Scientist: We start from a 63-residue minibinder against an HTH cro/C1-type domain-containing protein from Mycobacteriaceae.

The target sequence, possibly just one domain, is: MIGVVAVPDSTERRAARHSSRAEVAFKRELVASRENAGLSQRRLAELMGVDPAAVRRIERLDSDPNLSTLRQYLTHCWASMELRVISQTTPTTDCRR

The starting design is: SSEALKELVEFLEKFDDVSYFFEDGNLIISFPPSIDDELIEKVMSFFRKKRLEVELEVRRLSR

How does it sit?

Colleague: Every structure and binding effect here is a computed estimate, and none is measured. The binder's second and third strands flank a target strand, pairing with its backbone along the stretch from W78 to I86. The third strand also leans on the target's helical F26 and L74, while the binder's second helix and the preceding loop meet the target's L67, S68 and R71.

Scientist: With that design as the baseline, what does D37P in the second helix do?

Colleague: The predicted effect is negative. The binder's D37 rests against the target's L67 and S68, hydrogen bonds to S68 and forms a salt bridge with R71. Proline offers neither the charge nor a hydrogen-bonding side chain, which may be why the mutant has no reliable placement.

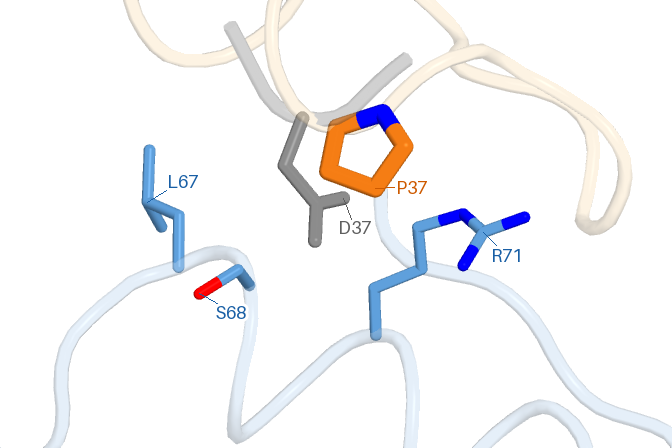
D37P beside the target's L67, S68 and R71, with the old side chain gray, the new one orange and target residues blue. Here and below, any dashes link polar atoms that lie close in one sampled model; the text goes by what most predictions agree on, which may be fewer bonds.

Scientist: And R59Y, on the third strand?

Colleague: Predicted affinity is lower. The binder's R59 pairs with the backbone of target S80 and forms a salt bridge with target E82. Neutral tyrosine cannot supply that charge pairing, a plausible cost, though its own position is uncertain.

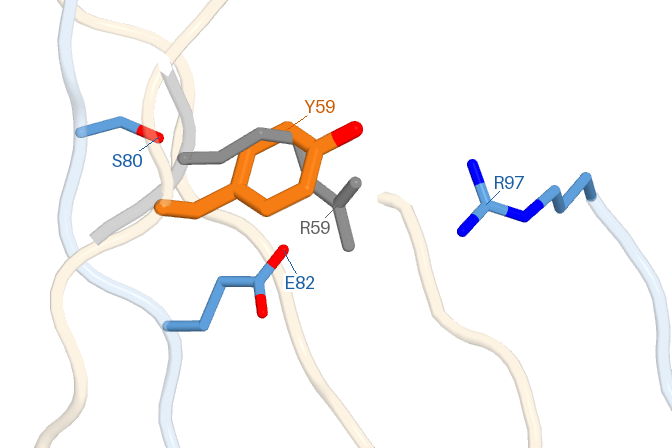
R59Y with the target's S80, E82 and R97.

Scientist: What about V58N next door?

Colleague: Predicted affinity is far lower, with no dependable pose. The binder's V58 nestles against the target's F26, E29 and L74, and its backbone hydrogen bonds to E29. Asparagine is polar and a poorer strand former, so it probably suits this largely greasy patch badly.

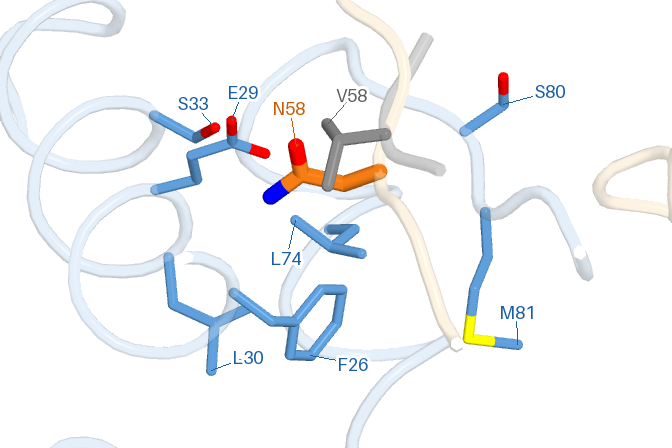
V58N among target residues including F26, E29 and L74.

Scientist: How does R63Y fare at the C-terminus?

Colleague: It has a negative predicted effect. The binder's R63 lies against the target's W78, where arginine could make a cation–aromatic interaction. Losing that might matter, but the mutant's docking is too uncertain to say.

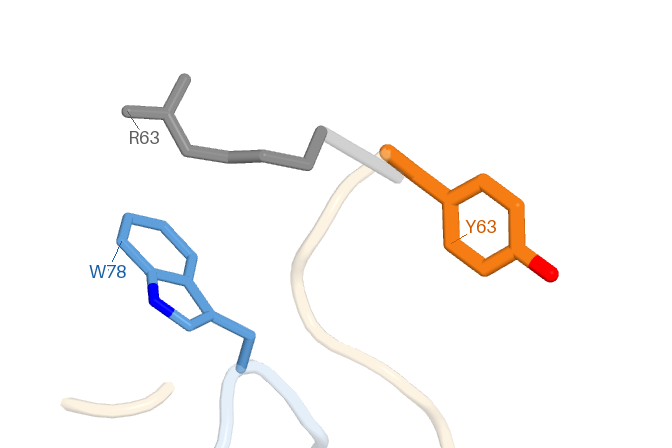
R63Y by the target's W78, with the mutant overlaid on the baseline pose.

Scientist: Back on the third strand, what happens with L56R?

Colleague: The predicted effect is strongly negative. The binder's L56 fits against the target's F26, M81 and L83, all hydrophobic. Arginine's broad, charged tip may be hard to accommodate there, and no convincing complex emerges.

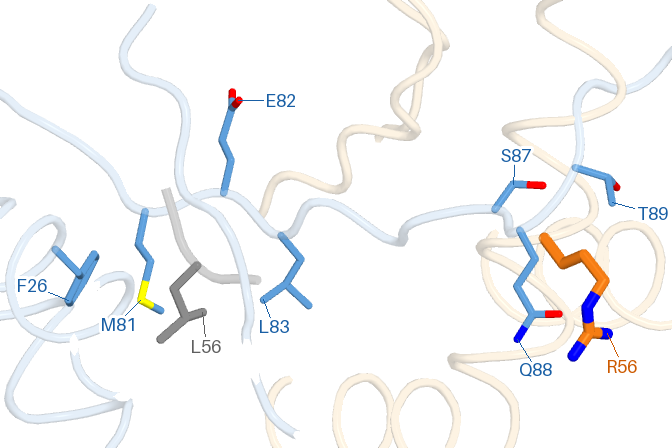
L56R near the target's F26, M81 and L83, overlaid on the baseline pose.

Scientist: And S1I, at the N-terminus?

Colleague: This mutant has lower predicted affinity and no settled pose. The binder's S1 has no lasting contact with the target, so the contacts don't explain it.

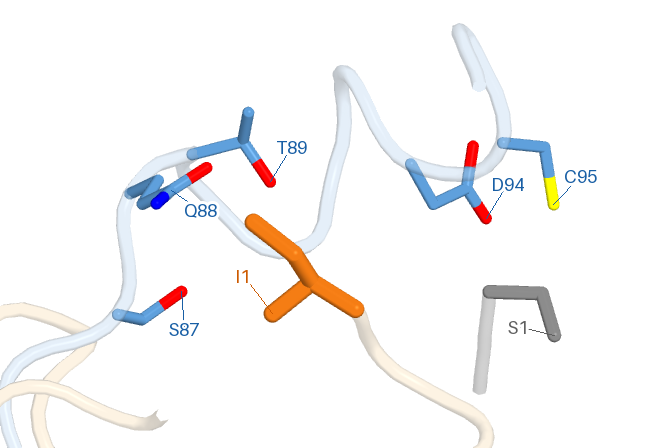
S1I with target residues including S87, Q88 and D94, overlaid on the baseline pose.

Scientist: Suppose I29Y on the second strand comes with M44V in the second helix.

Colleague: Together their predicted effect is negative. The binder's I29 pairs with the backbone of target L83, and its M44 touches that same leucine. A bulkier residue and a shorter one could disturb the fit around it, but the pose is unclear and neither replacement can be singled out.

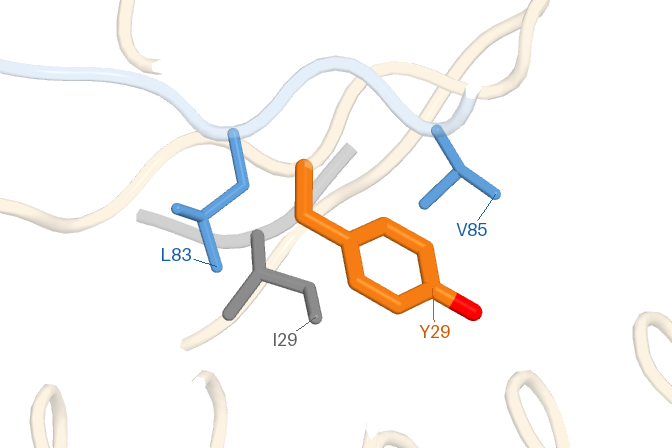
I29Y with the target's L83 and V85.

Scientist: What does E55Q do on the third strand?

Colleague: Predicted affinity is higher, and this becomes the baseline. Like the glutamate, the binder's Q55 pairs with the backbone of target R84 and lies against I86, but it also reaches target A22. A neutral amide may settle more easily between those nonpolar side chains.

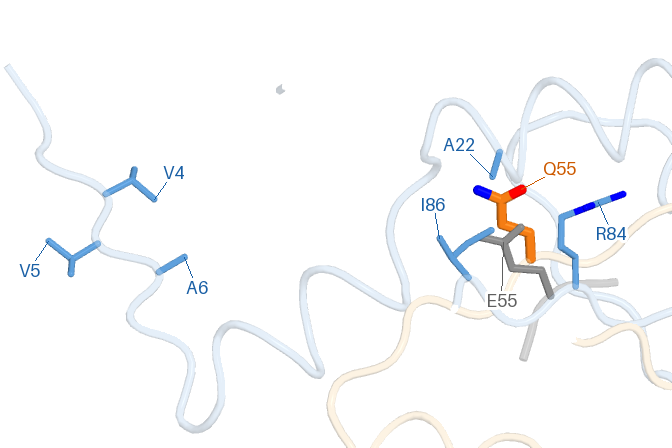
E55Q with target residues including A22, R84 and I86.

Scientist: How about R51L with L52M, in the loop before that strand?

Colleague: The pair lowers predicted affinity. Binder position 51 stays clear of the target, while M52 keeps the leucine's contact with target V85 and adds S87. Elsewhere, the binder's I40 loses target R71 and its R60 loses target N36. Those losses may outweigh the addition, though I can't assign them to either replacement.

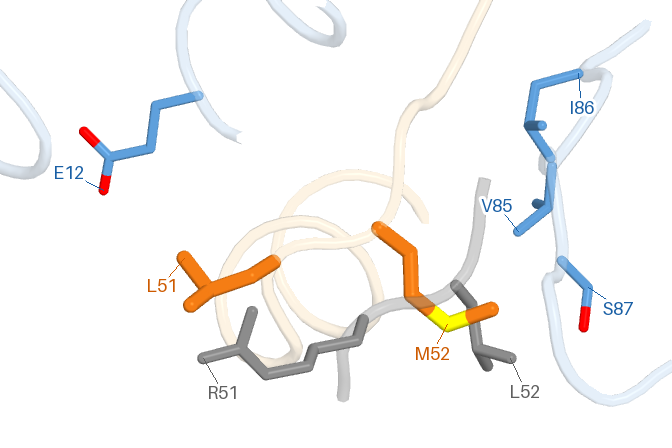
L52M and R51L with the target's E12, V85, I86 and S87.

Scientist: And L56K together with E57G, on the third strand?

Colleague: The predicted effect is strongly positive, and both enter the baseline. The binder's K56 keeps target F26 and M81, trading L83 for L70. Its G57 preserves backbone pairing with target E82 but gives up the glutamate's salt bridge to R84. The binder's V58 gains a backbone hydrogen bond to R84, and its L27 gains packing on target V85. Meanwhile, binder E23 loses its R84 salt bridge and sits near the like-charged E82, and binder S30 loses its hydrogen bond to E82.

Scientist: Why would lysine differ from arginine at 56?

Colleague: Its slimmer chain may lie along the hydrophobic surface more easily, or glycine may give the strand room to adjust. Arginine appears only beside E57, so the gain belongs to the pair.

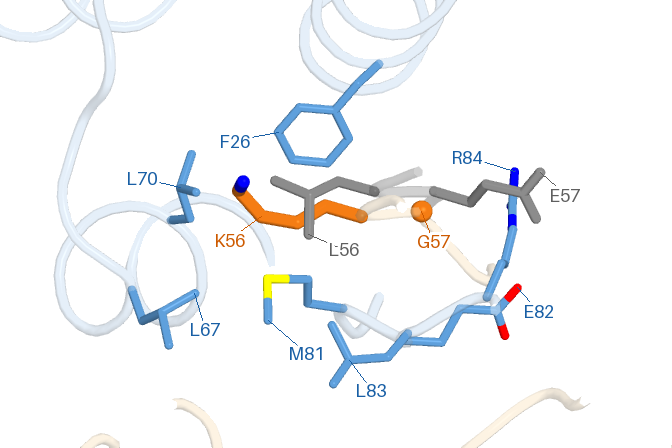
L56K and E57G with target residues including F26, L70, M81, E82 and R84.

Scientist: What comes of F47Y in the second helix?

Colleague: It raises predicted affinity and joins the baseline. The binder's Y47 rests on target V85 just as phenylalanine does, and binder I40 gains contact with target L83. The added hydroxyl has no evident target partner, so the benefit may come from a small shift in helix packing.

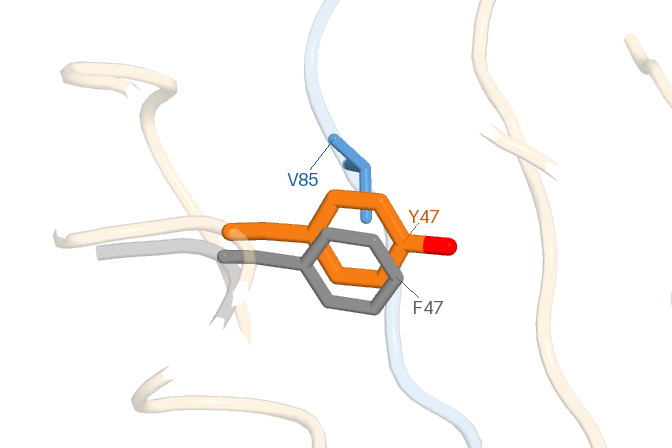
F47Y against the target's V85.

Scientist: What if the charge at 56 is reversed, with K56E?

Colleague: Predicted affinity is much lower, and the mutant finds no trustworthy pose. The binder's K56 lies along target F26, L70 and M81. Glutamate has less hydrocarbon to offer and probably brings its charge too close to that nonpolar surface.

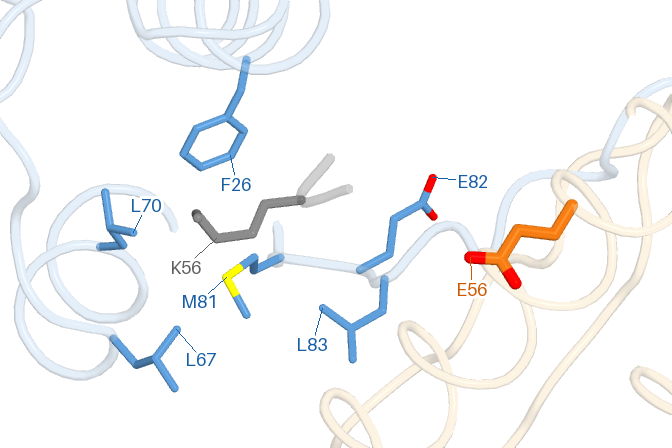
K56E near the target's F26, L70 and M81, overlaid on the baseline pose.

Scientist: And D36W, just before the second helix?

Colleague: Its predicted effect is very negative. The binder's D36 only grazes target R71, whereas tryptophan spreads over L67, R71 and M81. Binder P33 also gains contact with R71, and binder E53 a hydrogen bond to target Q88. But binder I35 loses its backbone hydrogen bond to R71, and binder D37 loses its packing and hydrogen bond with target S68. The large ring seems to gain surface by displacing well-placed polar contacts.

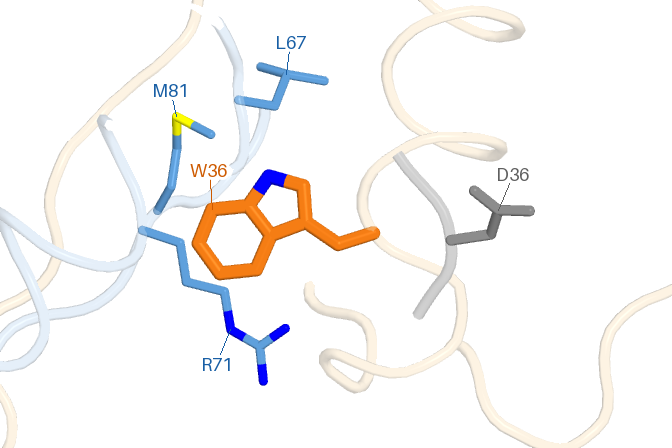
D36W with the target's L67, R71 and M81, the old binder overlaid on the new pose.

Scientist: How does I29T do on the second strand?

Colleague: Predicted affinity is lower. The backbone pairing with target L83 survives, binder F31 gains pairing with target M81, and binder Y47 reaches L83. However, binder I40 leaves M81 and L83, and binder R60 leaves target N36. Isoleucine may support the helix in a way that smaller, polar threonine cannot.

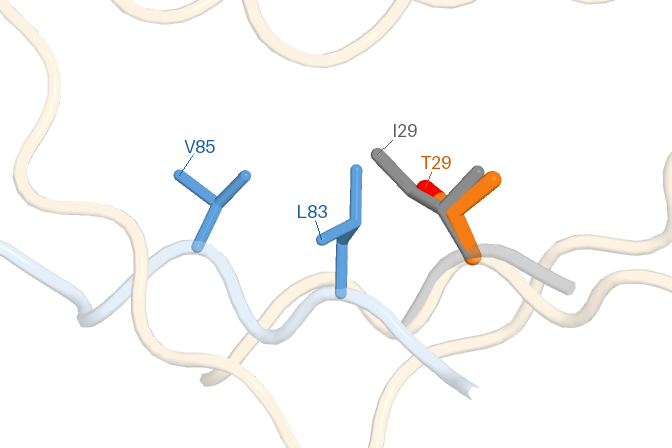
I29T with the target's L83 and V85.

Scientist: And L27M on the same strand?

Colleague: Predicted affinity is about unchanged, so the baseline keeps leucine. Both residues pair with the backbone of target V85 and touch its side chain, suggesting either hydrophobic chain serves. Binder E23 no longer sits close to target E82, with no apparent benefit.

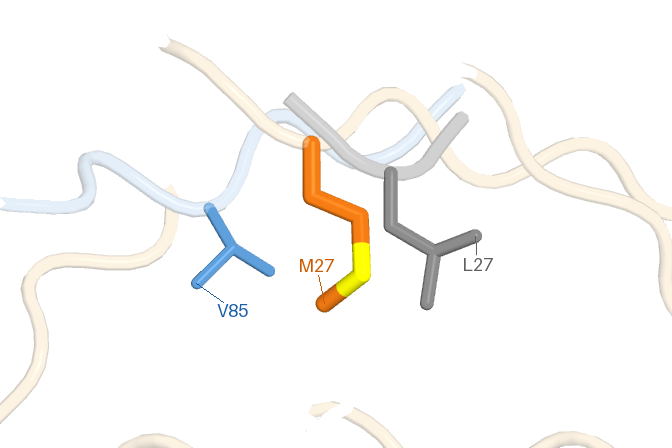
L27M beside the target's V85.

Scientist: What about I29V?

Colleague: The predicted effect is sharply negative. Pairing with target L83 again holds and binder Y47 reaches it, but binder I40 loses target M81 and L83, and binder D37 loses target L67. Valine is nonpolar, so side-chain size probably matters for positioning the helix. The contacts don't fully explain why its predicted penalty exceeds threonine's.

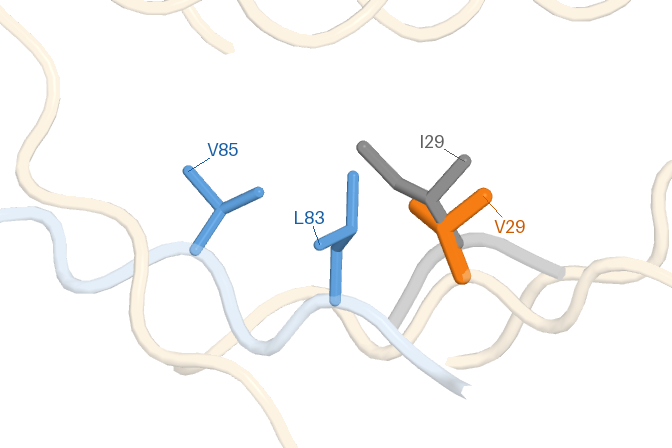
I29V with the target's L83 and V85.

Scientist: Take D24P in the turn before the second strand, with V54F on the third.

Colleague: That mutant's predicted affinity is far lower. Proline removes the binder's like-charge encounter with target D94, and F54 touches target L83 as valine does. Binder E23 also leaves target E82. Binder G25 gains backbone pairing with target S87, while binder N26 loses its hydrogen bond there and its contact with target I86. A reshaped turn or a crowding ring could be responsible.

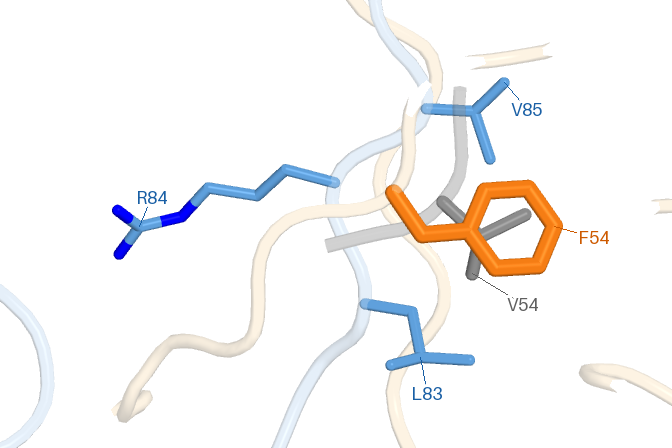
V54F with the target's L83, R84 and V85.

Scientist: And I28E, on the second strand?

Colleague: The predicted effect is heavily negative. The binder's I28 lies across target E82 and R84. Glutamate forms a salt bridge with R84 but brings negative charge beside E82. Although binder V54 gains target V85 and binder E23 moves off E82, binder D37 loses target L67 and its hydrogen bond to the S68 backbone. A neutral side chain seems better suited to spanning these opposite charges.

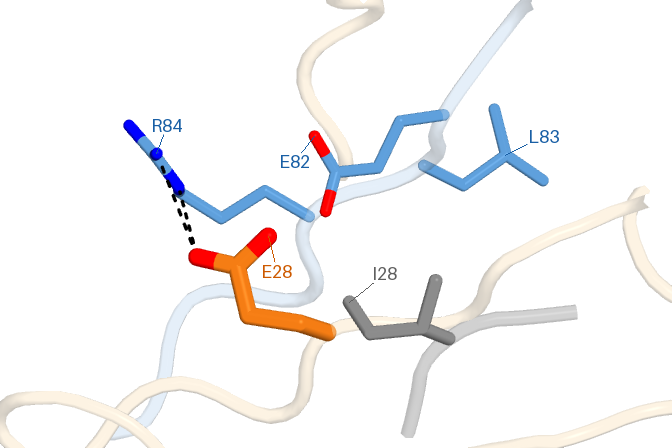
I28E with the target's E82, L83 and R84.

Scientist: Which design comes out best overall?

Colleague: The one carrying E55Q, L56K, E57G and F47Y. Its predicted affinity is far higher than the starting design's, and its modelled interface is confident.

Its sequence is: SSEALKELVEFLEKFDDVSYFFEDGNLIISFPPSIDDELIEKVMSFYRKKRLEVQKGVRRLSR

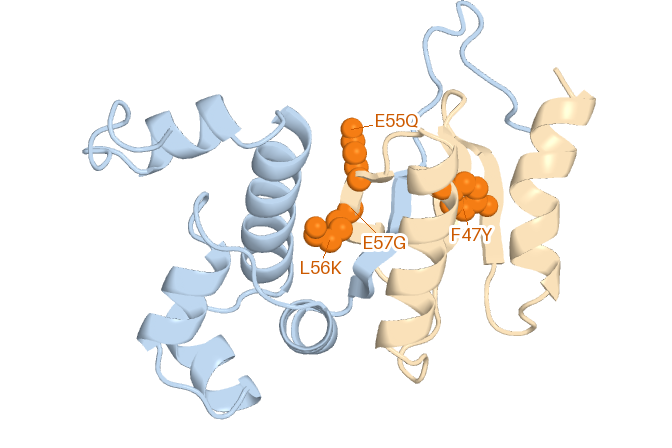
The final complex, with the target pale blue, the binder pale orange and side chains that differ from the start as orange spheres.

Scientist: So what does this target want from a binder?

Colleague: The predictions favor backbone pairing on both sides of the target's strand, through binder positions 27 and 29 and alternate positions from 53 to 61. On the third strand they favor neutral glutamine at 55, lysine at 56 together with glycine at 57, hydrophobic valine at 58 near target F26 and L74, and arginine at 59 facing target E82. The second strand does best with isoleucine at 28 and 29, while 27 accepts leucine or methionine. The helix needs aspartate at 37 for target S68 and R71, nonpolar packing from I40 and M44 around target L67 and L83, and preferably tyrosine at 47 over target V85.

They disfavor glutamate at 28 or 56, arginine at 56 beside E57, asparagine at 58, smaller residues at 29, tryptophan at 36, proline at 37 and tyrosine at 59 or 63. An added contact or salt bridge appears to be a poor trade when it loosens the helix's hold on the target.